The target is ribosome maturation factor RimM from Sphingomonadaceae.

Target sequence: MPTDKPVTLAVVAGAHGVTGEVRLKLFGEGVAALKRYRAFNDSALTVEKLREDGKGGAVARLAGVTDRNAAEALRGTLLTV

Starting nanobody, numbered sequentially along the chain: QVQLQESGGGLVQPGGSLRLSCAASGRTDGILAASWFRQAPGKEREFVAVAWVRNGNTFYADSVQGRFTVSRDDAKNTVYLQMNSLKPEDTAVYYCAILRRDDSGRLYGYWGQGTQVTVSS

This is the structural model for those sequences.
Amino acid sequence: MPTDKPVTLAVVAGAHGVTGEVRLKLFGEGVAALKRYRAFNDSALTVEKLREDGKGGAVARLAGVTDRNAAEALRGTLLTV
Amino acid sequence: QVQLQESGGGLVQPGGSLRLSCAASGRTDGILAASWFRQAPGKEREFVAVAWVRNGNTFYADSVQGRFTVSRDDAKNTVYLQMNSLKPEDTAVYYCAILRRDDSGRLYGYWGQGTQVTVSS
């Protein structure tokens, strides 16, 4: 029987800066795994830009997330496919 | 503008239970997710739980998995956190947060003022 459990690729570690970018802690294959998908959490979240932070994590621009309050509300959110 | 009001905090013995409520008022259309965070003295605020509105998916921090349950009552625009098997390390101020998307697709984060939970003998 197939399983429909979501696959977790990253967790939002917090806001990055004041314009709404988020820091991601990555699981598994790192940034490459995240780049295979654009939409996450049943299409509720879309990654517009993604860059490595040089420390094994990433910084992402999520569609519609334009200030620190929104980015902080996403802390702890799992990015799943 | 969304206004959030937490309630239900208090003093409870280890092993006890509490239910926190977070009532949202104002512009409540477009809520994507409702979540709980907590902050113990001298520590950073940490994620506890989230409920996603569209598909009802929930996610929990490892430290509360199996003990805490987040739920929503859409008719009352209220999110709950049922906390069972409470431990002293659960002592913190608990905050609710709402992620809302407006008609243009912009996301807004709204935060409550917090409610204190103290787990002590």

All structures and binding outcomes here are computed predictions, not measurements.

## Round 1

Problem: What does Arg54Leu+Tyr108Arg, in CDR2 and CDR3, do to the starting parent?

Solution: Computed binding goes down. Arg54 only grazes target Asp42, and Tyr108 target Ala70, yet the variant cannot be placed reliably. Such light contacts do not explain the loss.

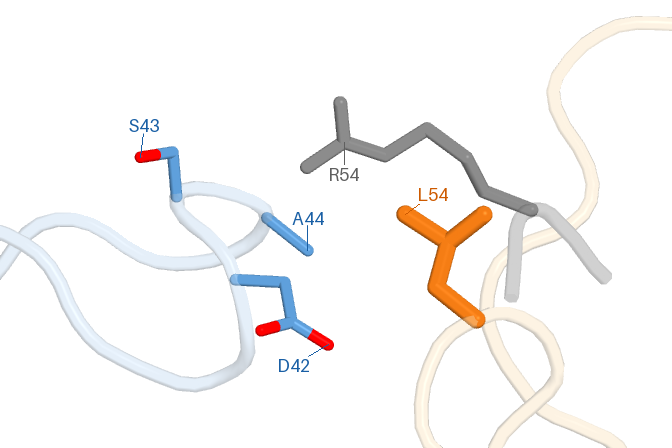
Arg54Leu near target Asp42, Ser43 and Ala44, with the old side chain gray, the new one orange and target residues blue. Here and below, any dashes link polar atoms that lie close in one sampled model; the text follows the consensus of the predictions, so the two can differ.

## Round 2

Problem: How does Phe59Tyr+Gly105Thr, in CDR2 and CDR3, fare?

Solution: Predicted binding is reduced, and the pose becomes uncertain. Phe59 rests against target Leu78 and Thr80, while Gly105 brushes target Gly64. Either a hydroxyl beside leucine or a less flexible loop could be responsible.

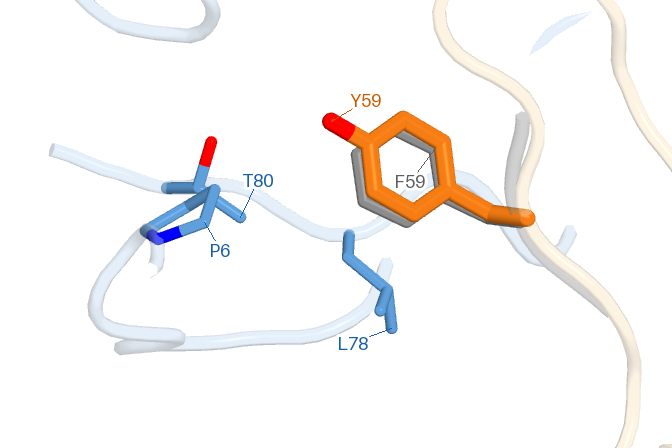
Phe59Tyr, overlaid on the parent's pose, near target Pro6, Leu78 and Thr80.

## Round 3

Problem: What follows from exchanging aromatics in CDR2 with Trp52Tyr?

Solution: The variant is a poorer predicted binder, with no dependable pose. Trp52 covers target Ala44, Leu45 and Thr77, a largely nonpolar patch that probably suits its broad indole better than a smaller phenol.

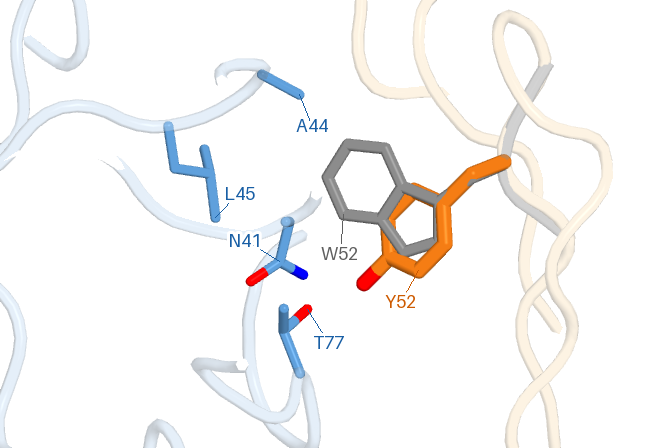
Trp52Tyr, overlaid on the parent's pose, near target Ala44, Leu45 and Thr77.

## Round 4

Problem: What is the effect of Leu107Ile+Gly109Gln, both in CDR3?

Solution: The pair is computed to be unfavorable and leaves the placement unresolved. Leu107 lies against target Gly64 and Val65, with a backbone-to-backbone hydrogen bond to Gly64. Gly109 skims target Asn69, Ala70 and Ala73. Branching near the backbone might disturb that bond, or glutamine might crowd the target's helix.

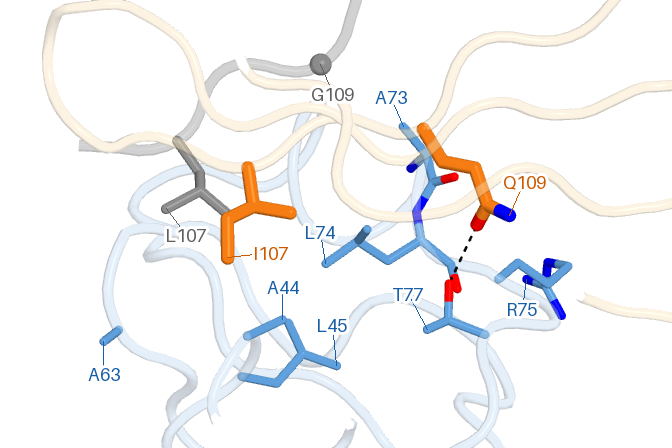
Leu107Ile+Gly109Gln with target Leu45, Ala63, Ala73 and Leu74.

## Round 5

Problem: How does Phe59Arg+Tyr108Ile compare with the parent?

Solution: Computed binding goes up, making this the new parent. Phe59 meets target Leu78 and Thr80, whereas Arg59 lies along target Val11, Gly76 and Leu78, plausibly using its long hydrocarbon stem. Ile108, like tyrosine, only grazes target Ala70. Neither edit can be credited alone.

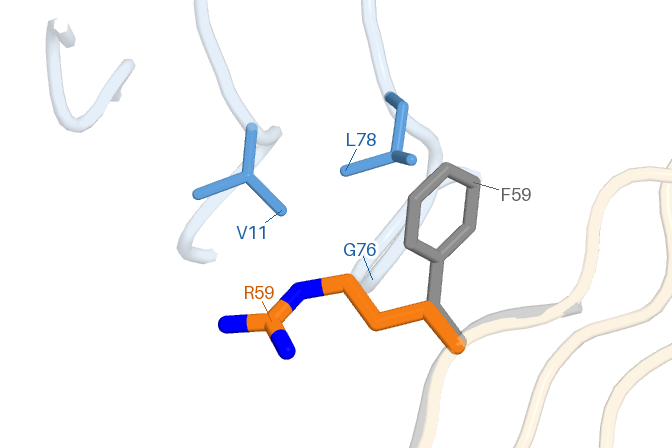
Phe59Arg near target Val11, Gly76 and Leu78, with the old binder overlaid on the new pose.

## Round 6

Problem: What happens when Gly109Trp adds an aromatic side chain to CDR3?

Solution: Predicted binding is greatly reduced, and no reliable complex emerges. Gly109 sits close to target Asn69, Ala70 and Ala73. A lack of room beside this helix would fit both this result and the earlier glutamine variant.

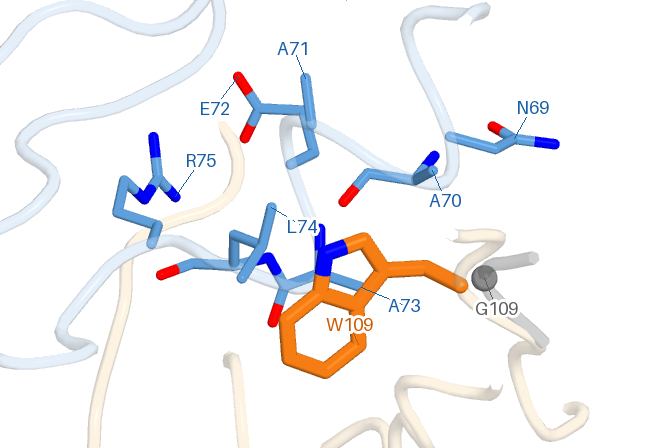
Gly109Trp, overlaid on the parent's pose, beside target Asn69, Ala70 and Ala73.

## Round 7

Problem: What does Asn57Ser do in CDR2?

Solution: Predicted binding is essentially unchanged, and the parent stays. Neither side chain keeps a lasting contact with the target, which probably explains the indifference.

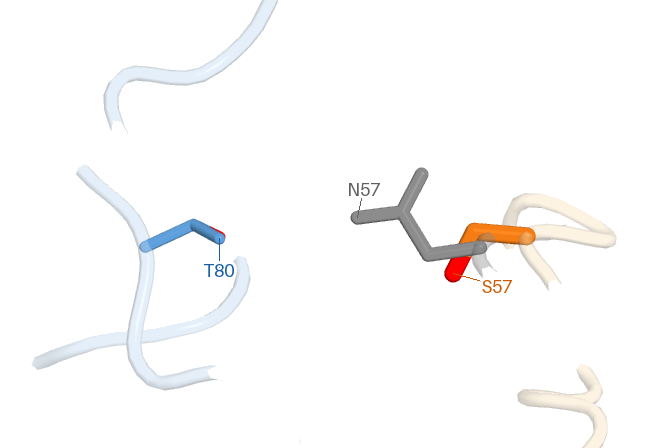
Asn57Ser with target Thr80.

## Round 8

Problem: Which way does Arg59Leu+Gly105Thr move the prediction?

Solution: Computed binding goes down. Leu59 keeps arginine's contacts with target Gly76 and Leu78 but loses Val11, while Thr105 brushes target Gly64 as glycine does. Leucine's shorter reach may matter, although threonine could also contribute.

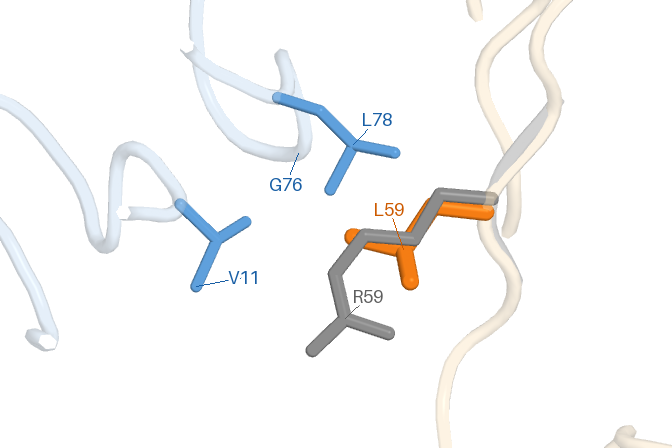
Arg59Leu beside target Val11, Gly76 and Leu78.

## Round 9

Problem: How does the CDR3 edit Arg101Phe fare?

Solution: It is computed to be strongly unfavorable, with no trustworthy pose. Arg101 hydrogen-bonds to the backbone of target Ala44. Phenylalanine's side chain has no donor, so the edit likely removes an anchor.

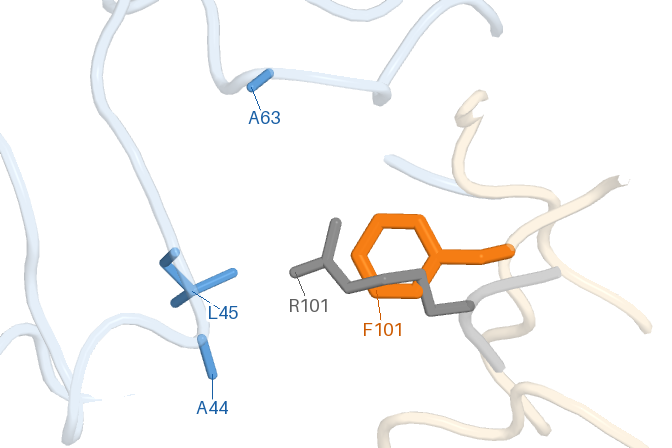
Arg101Phe near target Ala44, Leu45 and Ala63.

## Round 10

Problem: What results from Val50Thr+Ile108Arg, in CDR2 and CDR3?

Solution: Predicted binding is improved, and both edits carry forward. Val50 lightly contacts target Gly76 and Thr77, and the similarly sized but more polar Thr50 only Gly76. Position 108 still grazes target Ala70, and binder Leu107 loses its packing against target Gly64. These contacts leave the gain unexplained.

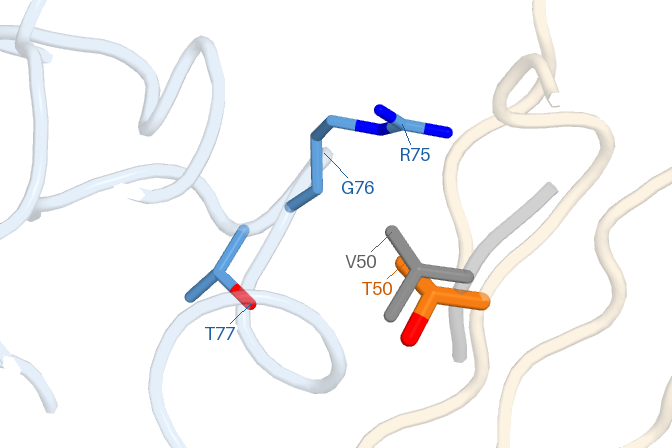
Val50Thr beside target Arg75, Gly76 and Thr77.

## Round 11

Problem: What does Thr50Val+Trp52Leu do within CDR2?

Solution: Computed binding drops sharply, and the pose is uncertain. Thr50 only brushes target Gly76, while Trp52 spans target Ala44, Leu45 and Thr77. Leucine, like tyrosine, may be too small for that patch, but restoring valine could share the blame.

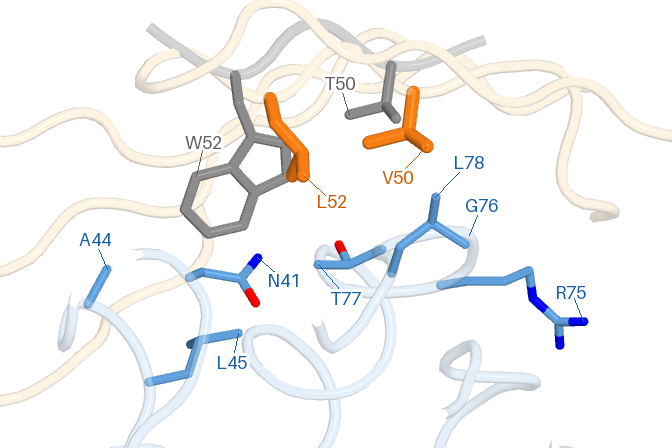
Thr50Val+Trp52Leu with target Ala44, Leu45, Gly76 and Thr77.

## Round 12

Problem: How does Arg59Leu behave alone on this parent?

Solution: It gives a much poorer predicted binder that cannot be placed with confidence. In this parent, Arg59 rests on target Gly76 and Leu78 and also hydrogen-bonds to the Gly76 backbone. Leucine cannot supply that bond, suggesting that arginine's polar tip matters alongside its length.

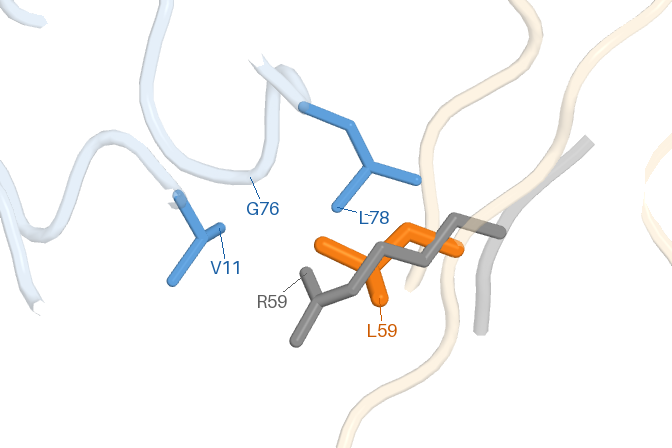
Arg59Leu with target Val11, Gly76 and Leu78.

## Round 13

Problem: What follows when Leu107Gln puts an amide in CDR3?

Solution: Predicted binding is greatly reduced, with no settled pose. Leu107 pairs its backbone with target Gly64 and nestles against target Val65. Glutamine has the same backbone groups, so the likelier cause is lost nonpolar packing, which may hold that hydrogen bond in place.

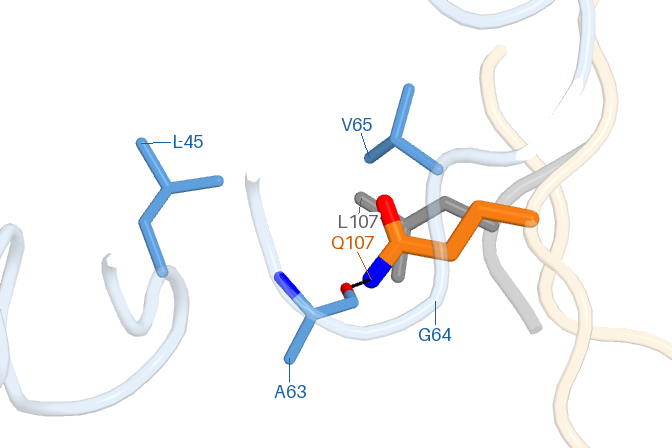
Leu107Gln near target Leu45, Gly64 and Val65.

## Round 14

Problem: What is the effect of restoring isoleucine with Arg108Ile?

Solution: The edit is computed to be favorable and is kept. Both residues merely graze target Ala70, so contacts offer no reason. The new parent differs from the round 5 design only by Val50Thr, which shows that threonine itself helps the prediction.

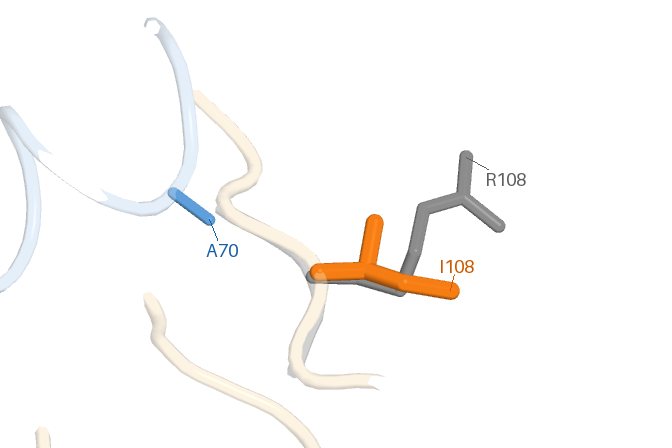
Arg108Ile beside target Ala70.

## Round 15

Problem: How does Leu32Tyr, in CDR1, compare with the parent?

Solution: Computed binding goes down. Leu32 hardly reaches target Ala44, whereas Tyr32 presses against both it and Leu45, and binder Phe37 and Leu99 gain contact with target Ala73. However, binder Trp52 loses target Leu45. Tyrosine may compete with tryptophan for that patch, so added contact need not help.

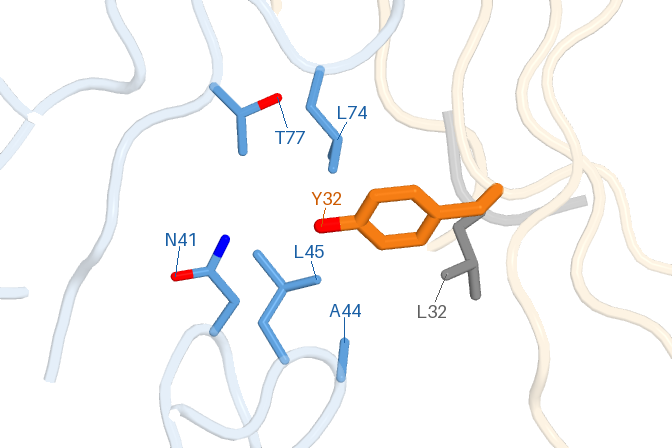
Leu32Tyr near target Asn41, Ala44 and Leu45.

## Round 16

Problem: What does replacing two CDR3 arginines through Arg101Ile+Arg106Thr do?

Solution: The variant is a far poorer predicted binder. Ile101 loses the hydrogen bond to target Ala44 and finds no stable substitute. Position 106 only skims target Gly64 and Thr66, before and after. That points toward position 101, though the edits are not separated here.

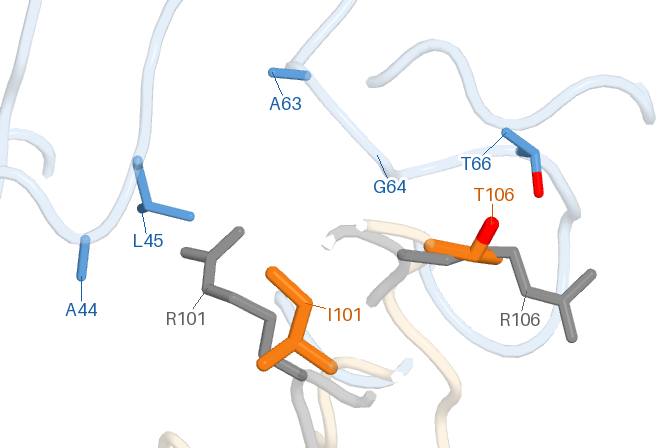
Arg101Ile+Arg106Thr with target Ala44, Gly64 and Thr66.

## Round 17

Problem: How does Arg59Phe+Arg101Lys fare?

Solution: Computed binding falls steeply. Phe59 contacts target Val11, Gly76 and Leu78 without the hydrogen bond to Gly76, and Lys101 merely brushes target Ala44 instead of bonding to it. Binder Trp111 also loses its packing and hydrogen bond with target Asn69. Keeping packing at 59 and charge at 101 seems insufficient without arginine's hydrogen bonds.

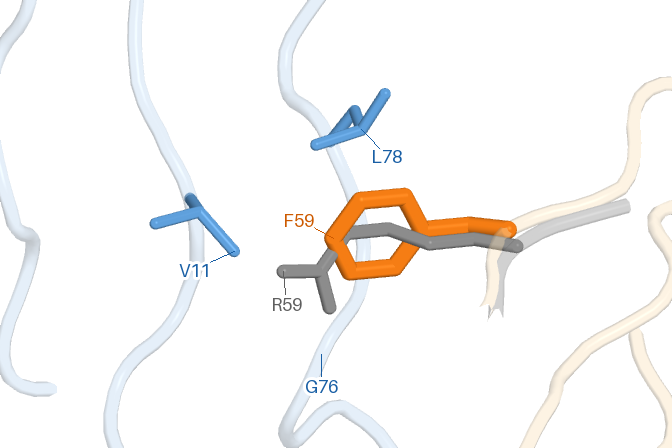
Arg59Phe beside target Val11, Gly76 and Leu78.

## Round 18

Problem: What happens with Leu99His, near the start of CDR3?

Solution: It is computed to be highly unfavorable and yields no convincing pose. Leu99 sits against target Ala70 and Leu74, a nonpolar helix face that probably offers histidine's ring nitrogens no partner.

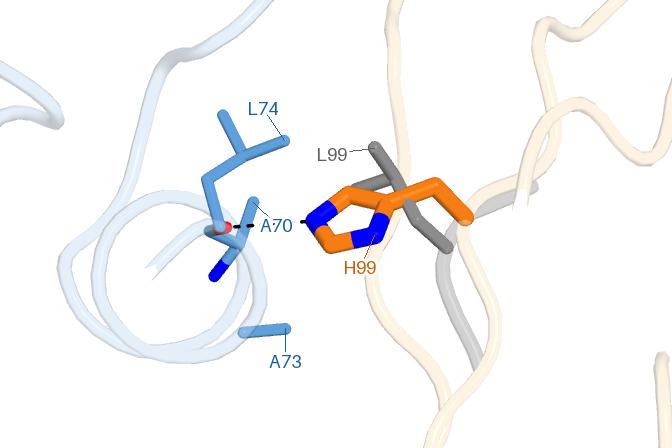
Leu99His near target Ala70, Ala73 and Leu74.

## Round 19

Problem: What happens when Ala33Phe adds an aromatic side chain to CDR1?

Solution: Predicted binding is improved, and the edit is kept. Ala33 makes no lasting contact, but Phe33 reaches target Ala73 and Leu74, plausibly filling nonpolar space beside the helix. Binder Phe37 gains target Ala73, and binder Trp52 trades target Thr77 for Asn41. Binder Phe47 and Arg59 lose packing against target Arg75 and Gly76, respectively.

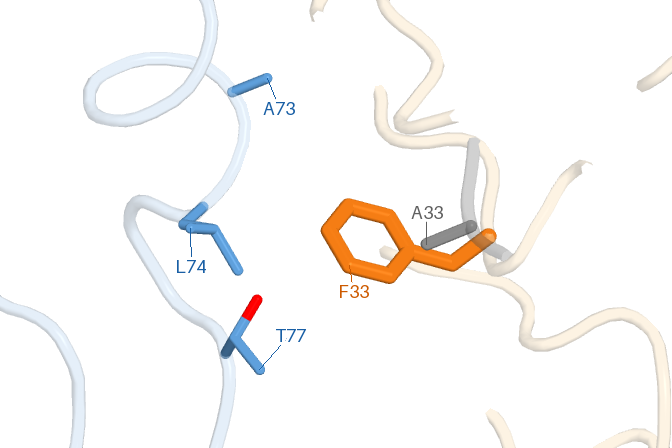
Ala33Phe with target Ala73, Leu74 and Thr77.

## What the predictions favor

The best design carries Ala33Phe+Val50Thr+Phe59Arg+Tyr108Ile. It is a far better predicted binder than the start, with a confidently modelled interface.

Final sequence: QVQLQESGGGLVQPGGSLRLSCAASGRTDGILFASWFRQAPGKEREFVATAWVRNGNTRYADSVQGRFTVSRDDAKNTVYLQMNSLKPEDTAVYYCAILRRDDSGRLIGYWGQGTQVTVSS

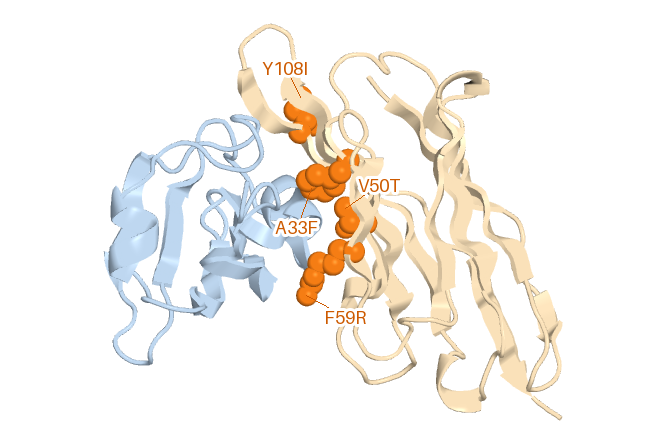
The final complex, with the target pale blue, the binder pale orange and side chains differing from the start as orange spheres.

The predictions favor nonpolar cover for the target's helix from Ala70 to Leu74, supplied by binder Phe33, Leu99 and framework residues Phe37 and Trp111. They also favor tryptophan at binder position 52, over target Ala44 and Leu45, and leucine at 107, against target Gly64 and Val65.

Hydrogen bonds to the target's backbone accompany this packing: Arg59 to target Gly76, Arg101 to target Ala44, and the Leu107 backbone to target Gly64. Arginine is the preferred residue among those tried at 59 and 101. In the final model, binder Gly109 and Trp111 also bond to target Asn69. Binder Arg106 bonds to target Thr66 and forms a salt bridge with target Asp67, though not in every parent. At the binder's lightly touching positions, threonine is preferred to valine at 50, and isoleucine to arginine at 108.

The predictions argue against bulk at binder position 109, tyrosine at 32, smaller residues at 52, polar side chains at 99 or 107, and giving up the arginines at 59 and 101.